Designing a nanobody against an antibiotic biosynthesis monooxygenase

A phenylalanine on a strand, neighboured by helices bearing aliphatic and positively charged side chains, marks this site on an antibiotic biosynthesis monooxygenase from Pseudomonadota. None of the nanobodies described here has been made or assayed; their structures and binding effects are all predictions.

Target sequence: MYGVMGKMKAQPGKRADLVAILLDATADMPGCRSYIVAEDLNDADAIWITEVWDDEASHKASLTLPDVKAAITKARPLIAGFESQTITRVLGGTGL

Starting nanobody: QVQLQESGGGLVQAGGSLTLSCAVSGLARGPNYKGWFRQAPGKEREFVAAINRFNGSTYYTDSVKGRFTISRDNAKNTVFLQMNSLKPEDTAVYYCAAGIFPELGFYEDGELVDYWGQGTQVTVSS

Co-folded model of the target and the binder:
């Protein structure tokens, strides 16, 4: 399985709006095993995203879905930037 | 204000080499995606190469694989395209492209590129 983990920063005061867009857009994506959006408890602007996909191809295909593209366009002005991104080989885990 | 400054374009004979560079300013950490597109006369703009800031992963369109190498200098927020074994069909305006998302799939079709350079002409004579 293909894993993507990242830390995103929202523009000041925009984290809740950004979280809402991300959760709405990612509710049902083909080949997605898990998509977790979490607020950082120590940085009011930071969001952690942890993703698990069947394979890299499924993750790449999701980026071309019209609903995902529309959500990313809506989210873009709310994003201050990314602090990190890590790609992993997911071996398993509870809830997968 | 984000600005992309390209350099290194010019006229070269087939089989020759050029190095393009693009400096990105106006972002505190720089963009997470850096890449190159090109547009030949009478054609649509097409993806050439890209690099991810965090892990250095690179991606190339098939027609340039083995001939072109993208690289980065994160300290200077600069991306480079080394173009070797140039062919007349490589003649195009080359555009630096940059974005805040690290996902290269958003950028391969150019639809979600956040920032574009002005373009630099590369002409490969036969």

Numbering is sequential along each chain, without an antibody scheme. Initially, the binder's CDR3 lies against target L63, I72, I79 and F82, while binder F54 in CDR2 covers the strand from F82 to Q85. Binder R29, E111 and D114 form salt bridges with target E83, K69 and R76, respectively. Each variant is built on, and compared with, the best design so far, called the incumbent.

1. Q: What does F54H+Y59F+D114A do to the starting nanobody? A: It brings a large predicted loss, and the variant cannot be placed reliably. The substitutions remove the phenyl ring covering target F82 to Q85 and the carboxylate paired with target R76; binder Y59 has no steady contact to lose. Either removal could matter, but their effects cannot be separated.

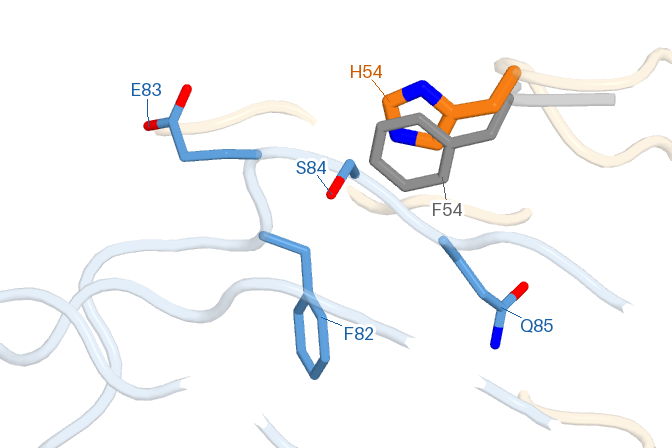
F54H laid onto the earlier pose beside target F82, E83, S84 and Q85, with the old side chain gray, the new one orange and target residues blue. In every panel, a dashed line is a polar contact in that particular model; the discussion ignores those that don't recur across predictions.

2. Q: How does E108R in CDR3 fare? A: It is expected to hurt. Binder E108 has no consistent target partner, and the variant has no dependable pose, so contacts do not explain the result. Repulsion between the arginine and target K60 is one possibility.

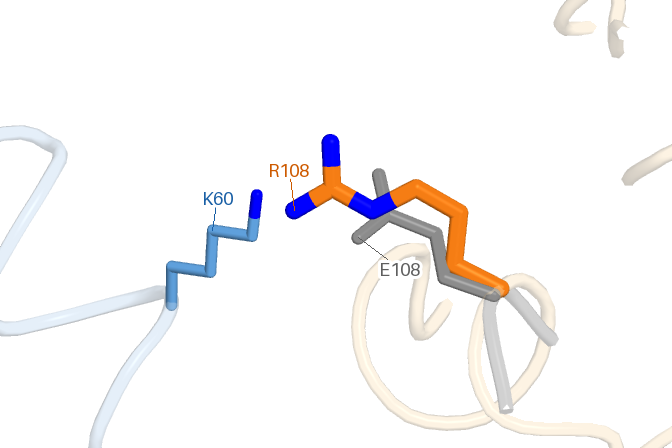
E108R laid onto the earlier pose, with target K60.

3. Q: What follows from L112F in CDR3? A: This is a better predicted binder and becomes the incumbent. The leucine rests on target I72 alone, whereas the phenylalanine also reaches K69 and R76, although binder D114 stops packing against R76. The broader ring probably covers more of the helix, including the hydrocarbon stems of its basic residues.

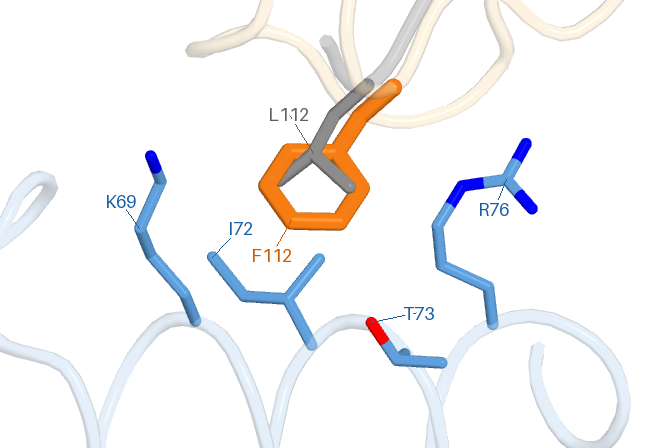
L112F with target K69, I72, T73 and R76.

4. Q: What is the effect of N52R in CDR2? A: A weaker binder is expected. The asparagine hydrogen-bonds to target Q85, while the arginine only grazes Q85 and I87. A short amide seems to suit this distance better than a long, charged side chain.

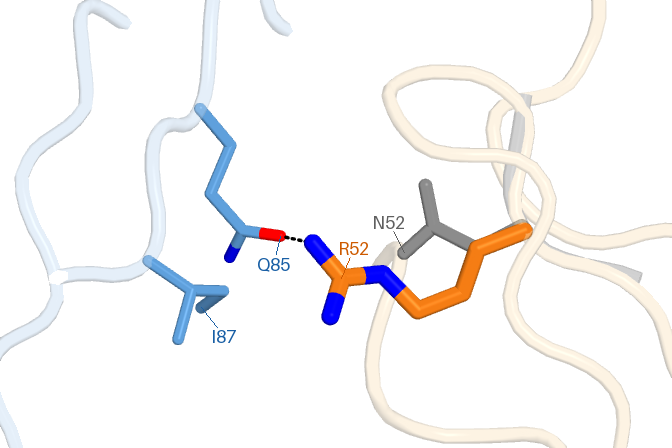
N52R with target Q85 and I87.

5. Q: How does R29S in CDR1 compare with the incumbent? A: It is a poorer predicted binder. Binder R29 lies against target E83 and forms a salt bridge with it, despite the like charge of target K9 nearby. Serine keeps no steady contact, and new packing of binder I100 on target F82 apparently does not compensate.

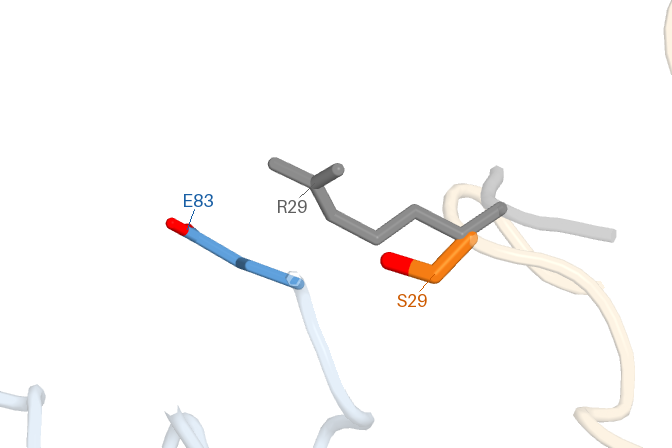
R29S with target E83.

6. Q: What happens with R29E+G30R+E103Y, spanning CDR1 and CDR3? A: The combination is a predicted gain, and all three substitutions are carried forward. The pose shifts, and binder position 29 trades its salt bridge with target E83 for one with R76, leaving the unfavorable approach to K9 behind. Binder R30, like the glycine, has no lasting contact. At binder position 103, glutamate touches target L63 and hydrogen-bonds to Q85, whereas tyrosine nestles against H59, L63 and F82, plausible company for an aromatic ring. Elsewhere, binder P102 gains a backbone hydrogen bond to target Q85, binder F106 meets target I72, and binder E108 pairs with target K60. No single substitution can take the credit.

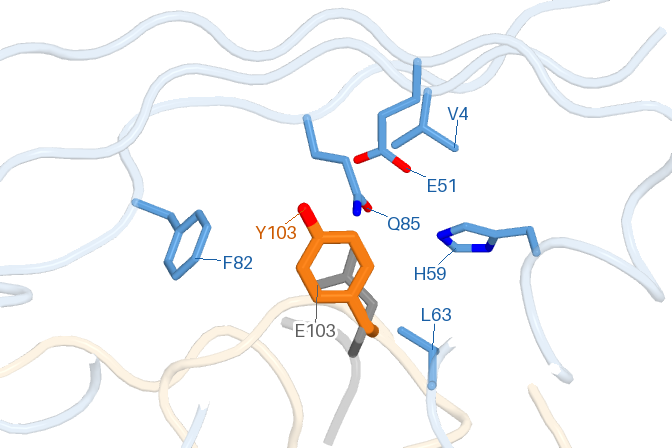
E103Y with target V4, E51, H59, L63, F82 and Q85.

7. Q: What does F106L in CDR3 do? A: It is expected to help, and it joins the incumbent. Both side chains sit against target L63 and I72, so the contacts show no clear cause. Leucine may simply fit this aliphatic surface more comfortably than a flat ring.

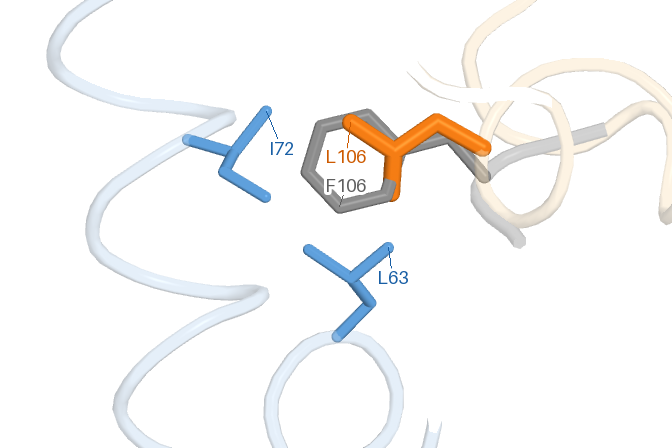
F106L with target L63 and I72.

8. Q: How does D114Y in CDR3 turn out? A: The variant is expected to be a much weaker binder. The aspartate lies against target R76 in a salt bridge; with tyrosine, no trustworthy pose emerges. Losing the negative charge is a likely cause, consistent with the earlier combination containing D114A.

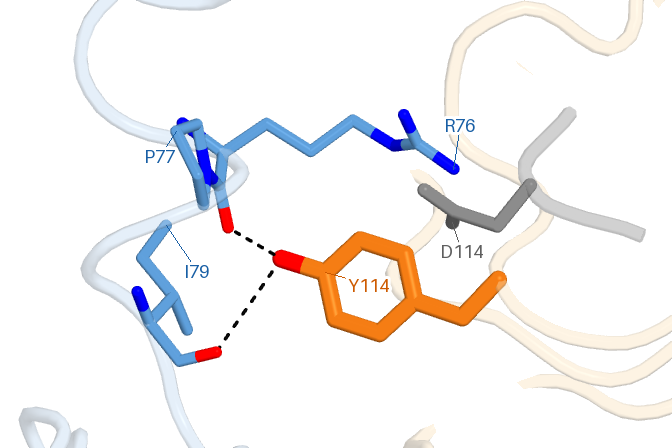
D114Y with target R76, P77 and I79.

9. Q: What comes of N32S in CDR1? A: The result is a better predicted binder, which takes over as incumbent. Asparagine and serine both merely brush target F82, leaving the gain unexplained by contacts. A smaller side chain may be easier for the loop to accommodate.

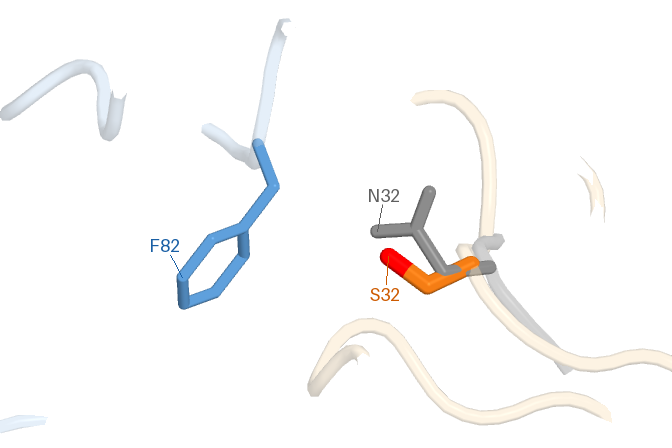
N32S with target F82.

10. Q: What about G105E in CDR3? A: It is a predicted loss. The glycine skims target L63, and the glutamate finds no steady partner. Binder E108 also loses its salt bridge to target K60, and binder E111 its packing on target K69, suggesting that a side chain here disturbs the loop.

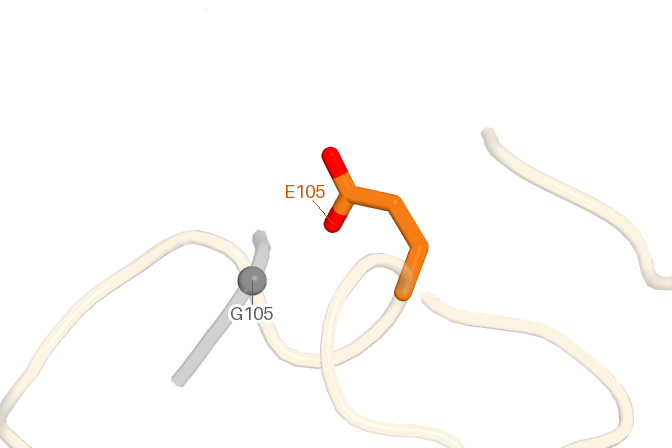
G105E, with the old binder laid onto the new pose and no target residue close enough to draw.

11. Q: How does P31V+I100L+G105E fare? A: Together these substitutions are expected to hurt. Binder I100 rests on target R76 and I79, whereas leucine only lightly touches the stretch from I79 to F82. Neither V31 nor E105 of the binder engages the target steadily. Binder V113 gains a backbone hydrogen bond to target R76, but the salt bridges from binder E29 and E108 disappear, as does binder E111's packing on target K69. Since G105E is unfavorable alone, the roles of the other two remain uncertain.

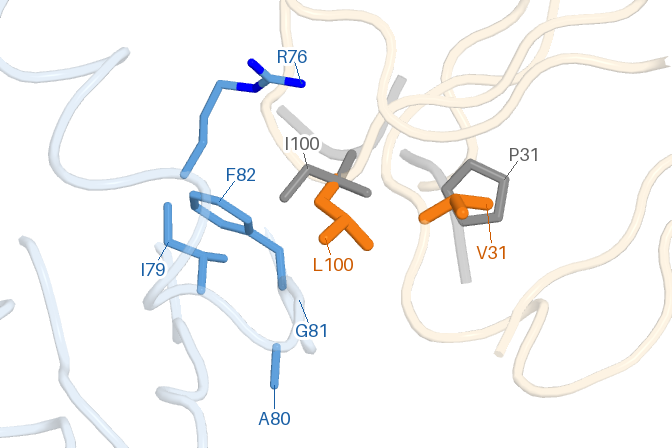
I100L and P31V with target R76, I79, A80, G81 and F82.

12. Q: What results from E29S+G105E+G110E? A: This variant is a poorer predicted binder. Binder position 29 exchanges its salt bridge with target R76 for a hydrogen bond to the backbone of A80. Binder E105 now forms a salt bridge with target K60, while position 110 still has no steady contact. Hydrogen bonds appear from binder N52 to target Q85, and from the backbone of binder E111 and V113 to target R76. However, binder I100, P102 and L106 lose their packing on target R76, hydrogen bond to Q85 and packing on L63, respectively. The new polar contacts apparently do not repay these losses, though no one substitution can be blamed.

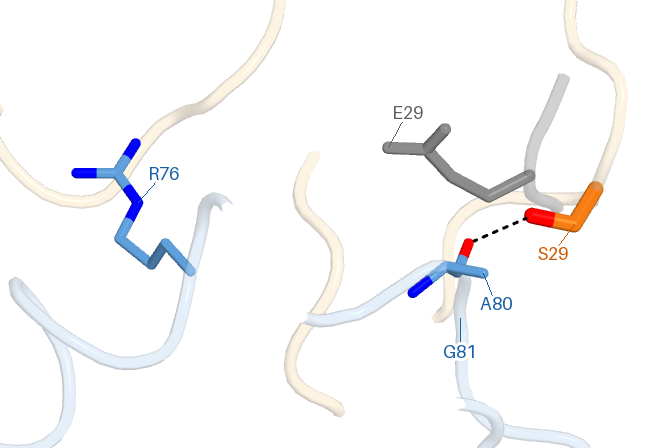
E29S with target R76, A80 and G81.

13. Q: What does G105W do? A: It gives a large predicted loss. Glycine's light touch on target L63 goes, and tryptophan makes no stable contact. Binder L106 gives up target I72 and meets K60, while binder E108 loses its bridge to that lysine. Target Q85 gains hydrogen bonds from binder N52 and Y103 but loses the one from P102. As with glutamate, the loop seems to need glycine's small size or backbone freedom.

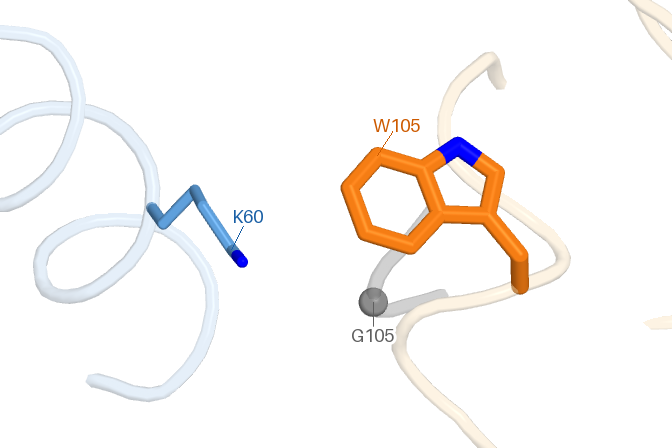
G105W with target K60, the old binder laid onto the new pose.

14. Q: How does S32A compare? A: Predicted binding is about unchanged, and the incumbent keeps serine. Its faint contact with target F82 is absent with alanine, which suggests that the hydroxyl contributes little.

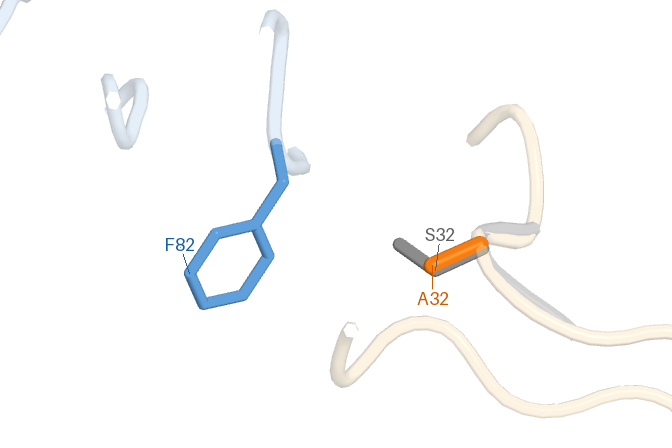
S32A with target F82.

15. Q: What is the effect of F112W? A: A far weaker binder is expected. Phenylalanine fits against target K69 and I72, but the tryptophan variant cannot be positioned with confidence. The larger indole may exceed the room beside this helix.

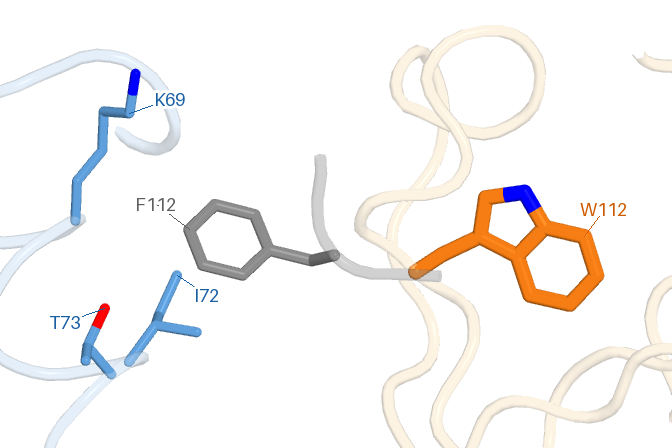
F112W with target K69, I72 and T73.

16. Q: What happens with F112E? A: It is expected to hurt. Glutamate still touches target I72 but loses the ring's contact with K69, and binder E111 loses both its packing and its salt bridge with that lysine. A nonpolar surface seems more useful here than another negative charge.

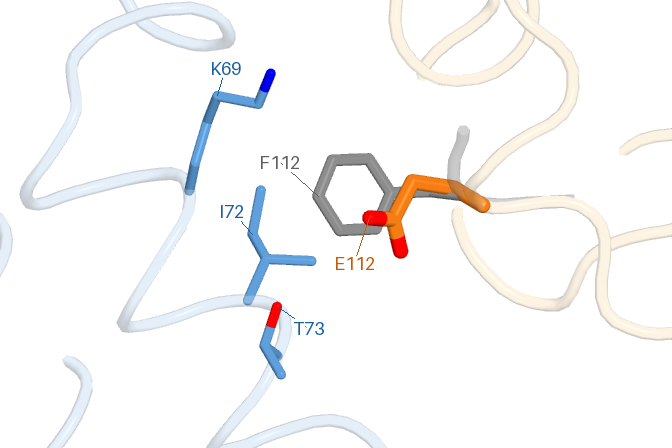
F112E with target K69, I72 and T73.

The best design overall carries R29E+G30R+N32S+E103Y+F106L+L112F. It is a far better predicted binder than the starting nanobody, and its interface is modelled with confidence.

Final sequence: QVQLQESGGGLVQAGGSLTLSCAVSGLAERPSYKGWFRQAPGKEREFVAAINRFNGSTYYTDSVKGRFTISRDNAKNTVFLQMNSLKPEDTAVYYCAAGIFPYLGLYEDGEFVDYWGQGTQVTVSS

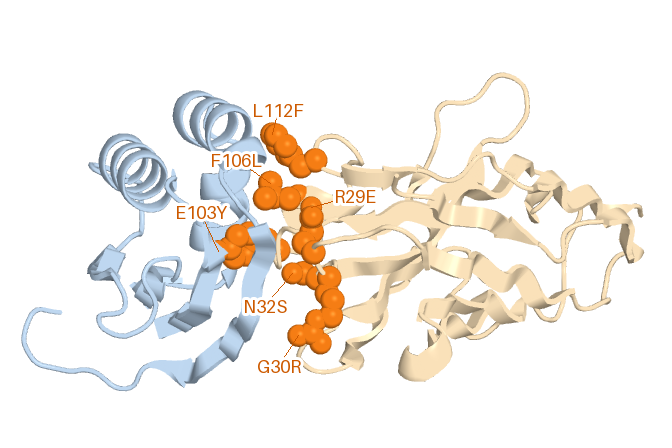
The whole final complex, with the target pale blue, the binder pale orange and the side chains that differ from the start as orange spheres.

Against this target, the predictions favor a largely hydrophobic CDR3 with side chains of the right size. Binder I100, F101 and P102 together cover target I72, R76, I79, F82 and Q85. Leucine is preferred to phenylalanine at binder position 106, against target L63 and I72, and phenylalanine to leucine, glutamate or tryptophan at 112, against target K69 and I72. Binder Y103 adds a ring beside target H59 and L63, though it is supported only in combination. From CDR2, F54 lies along the target strand and R53 hydrogen-bonds to the backbone of target F82.

Around this core, the predictions favor acidic side chains facing the target's basic ones: binder E29 and D114 with target R76, binder E108 with target K60, and binder E111 with target K69. They also favor serine or alanine at binder position 32 and glycine at 105. The changes to avoid in the binder are removing the charge at 29 or 114, placing arginine at 52 or 108, and putting glutamate or, especially, tryptophan at 105 or 112.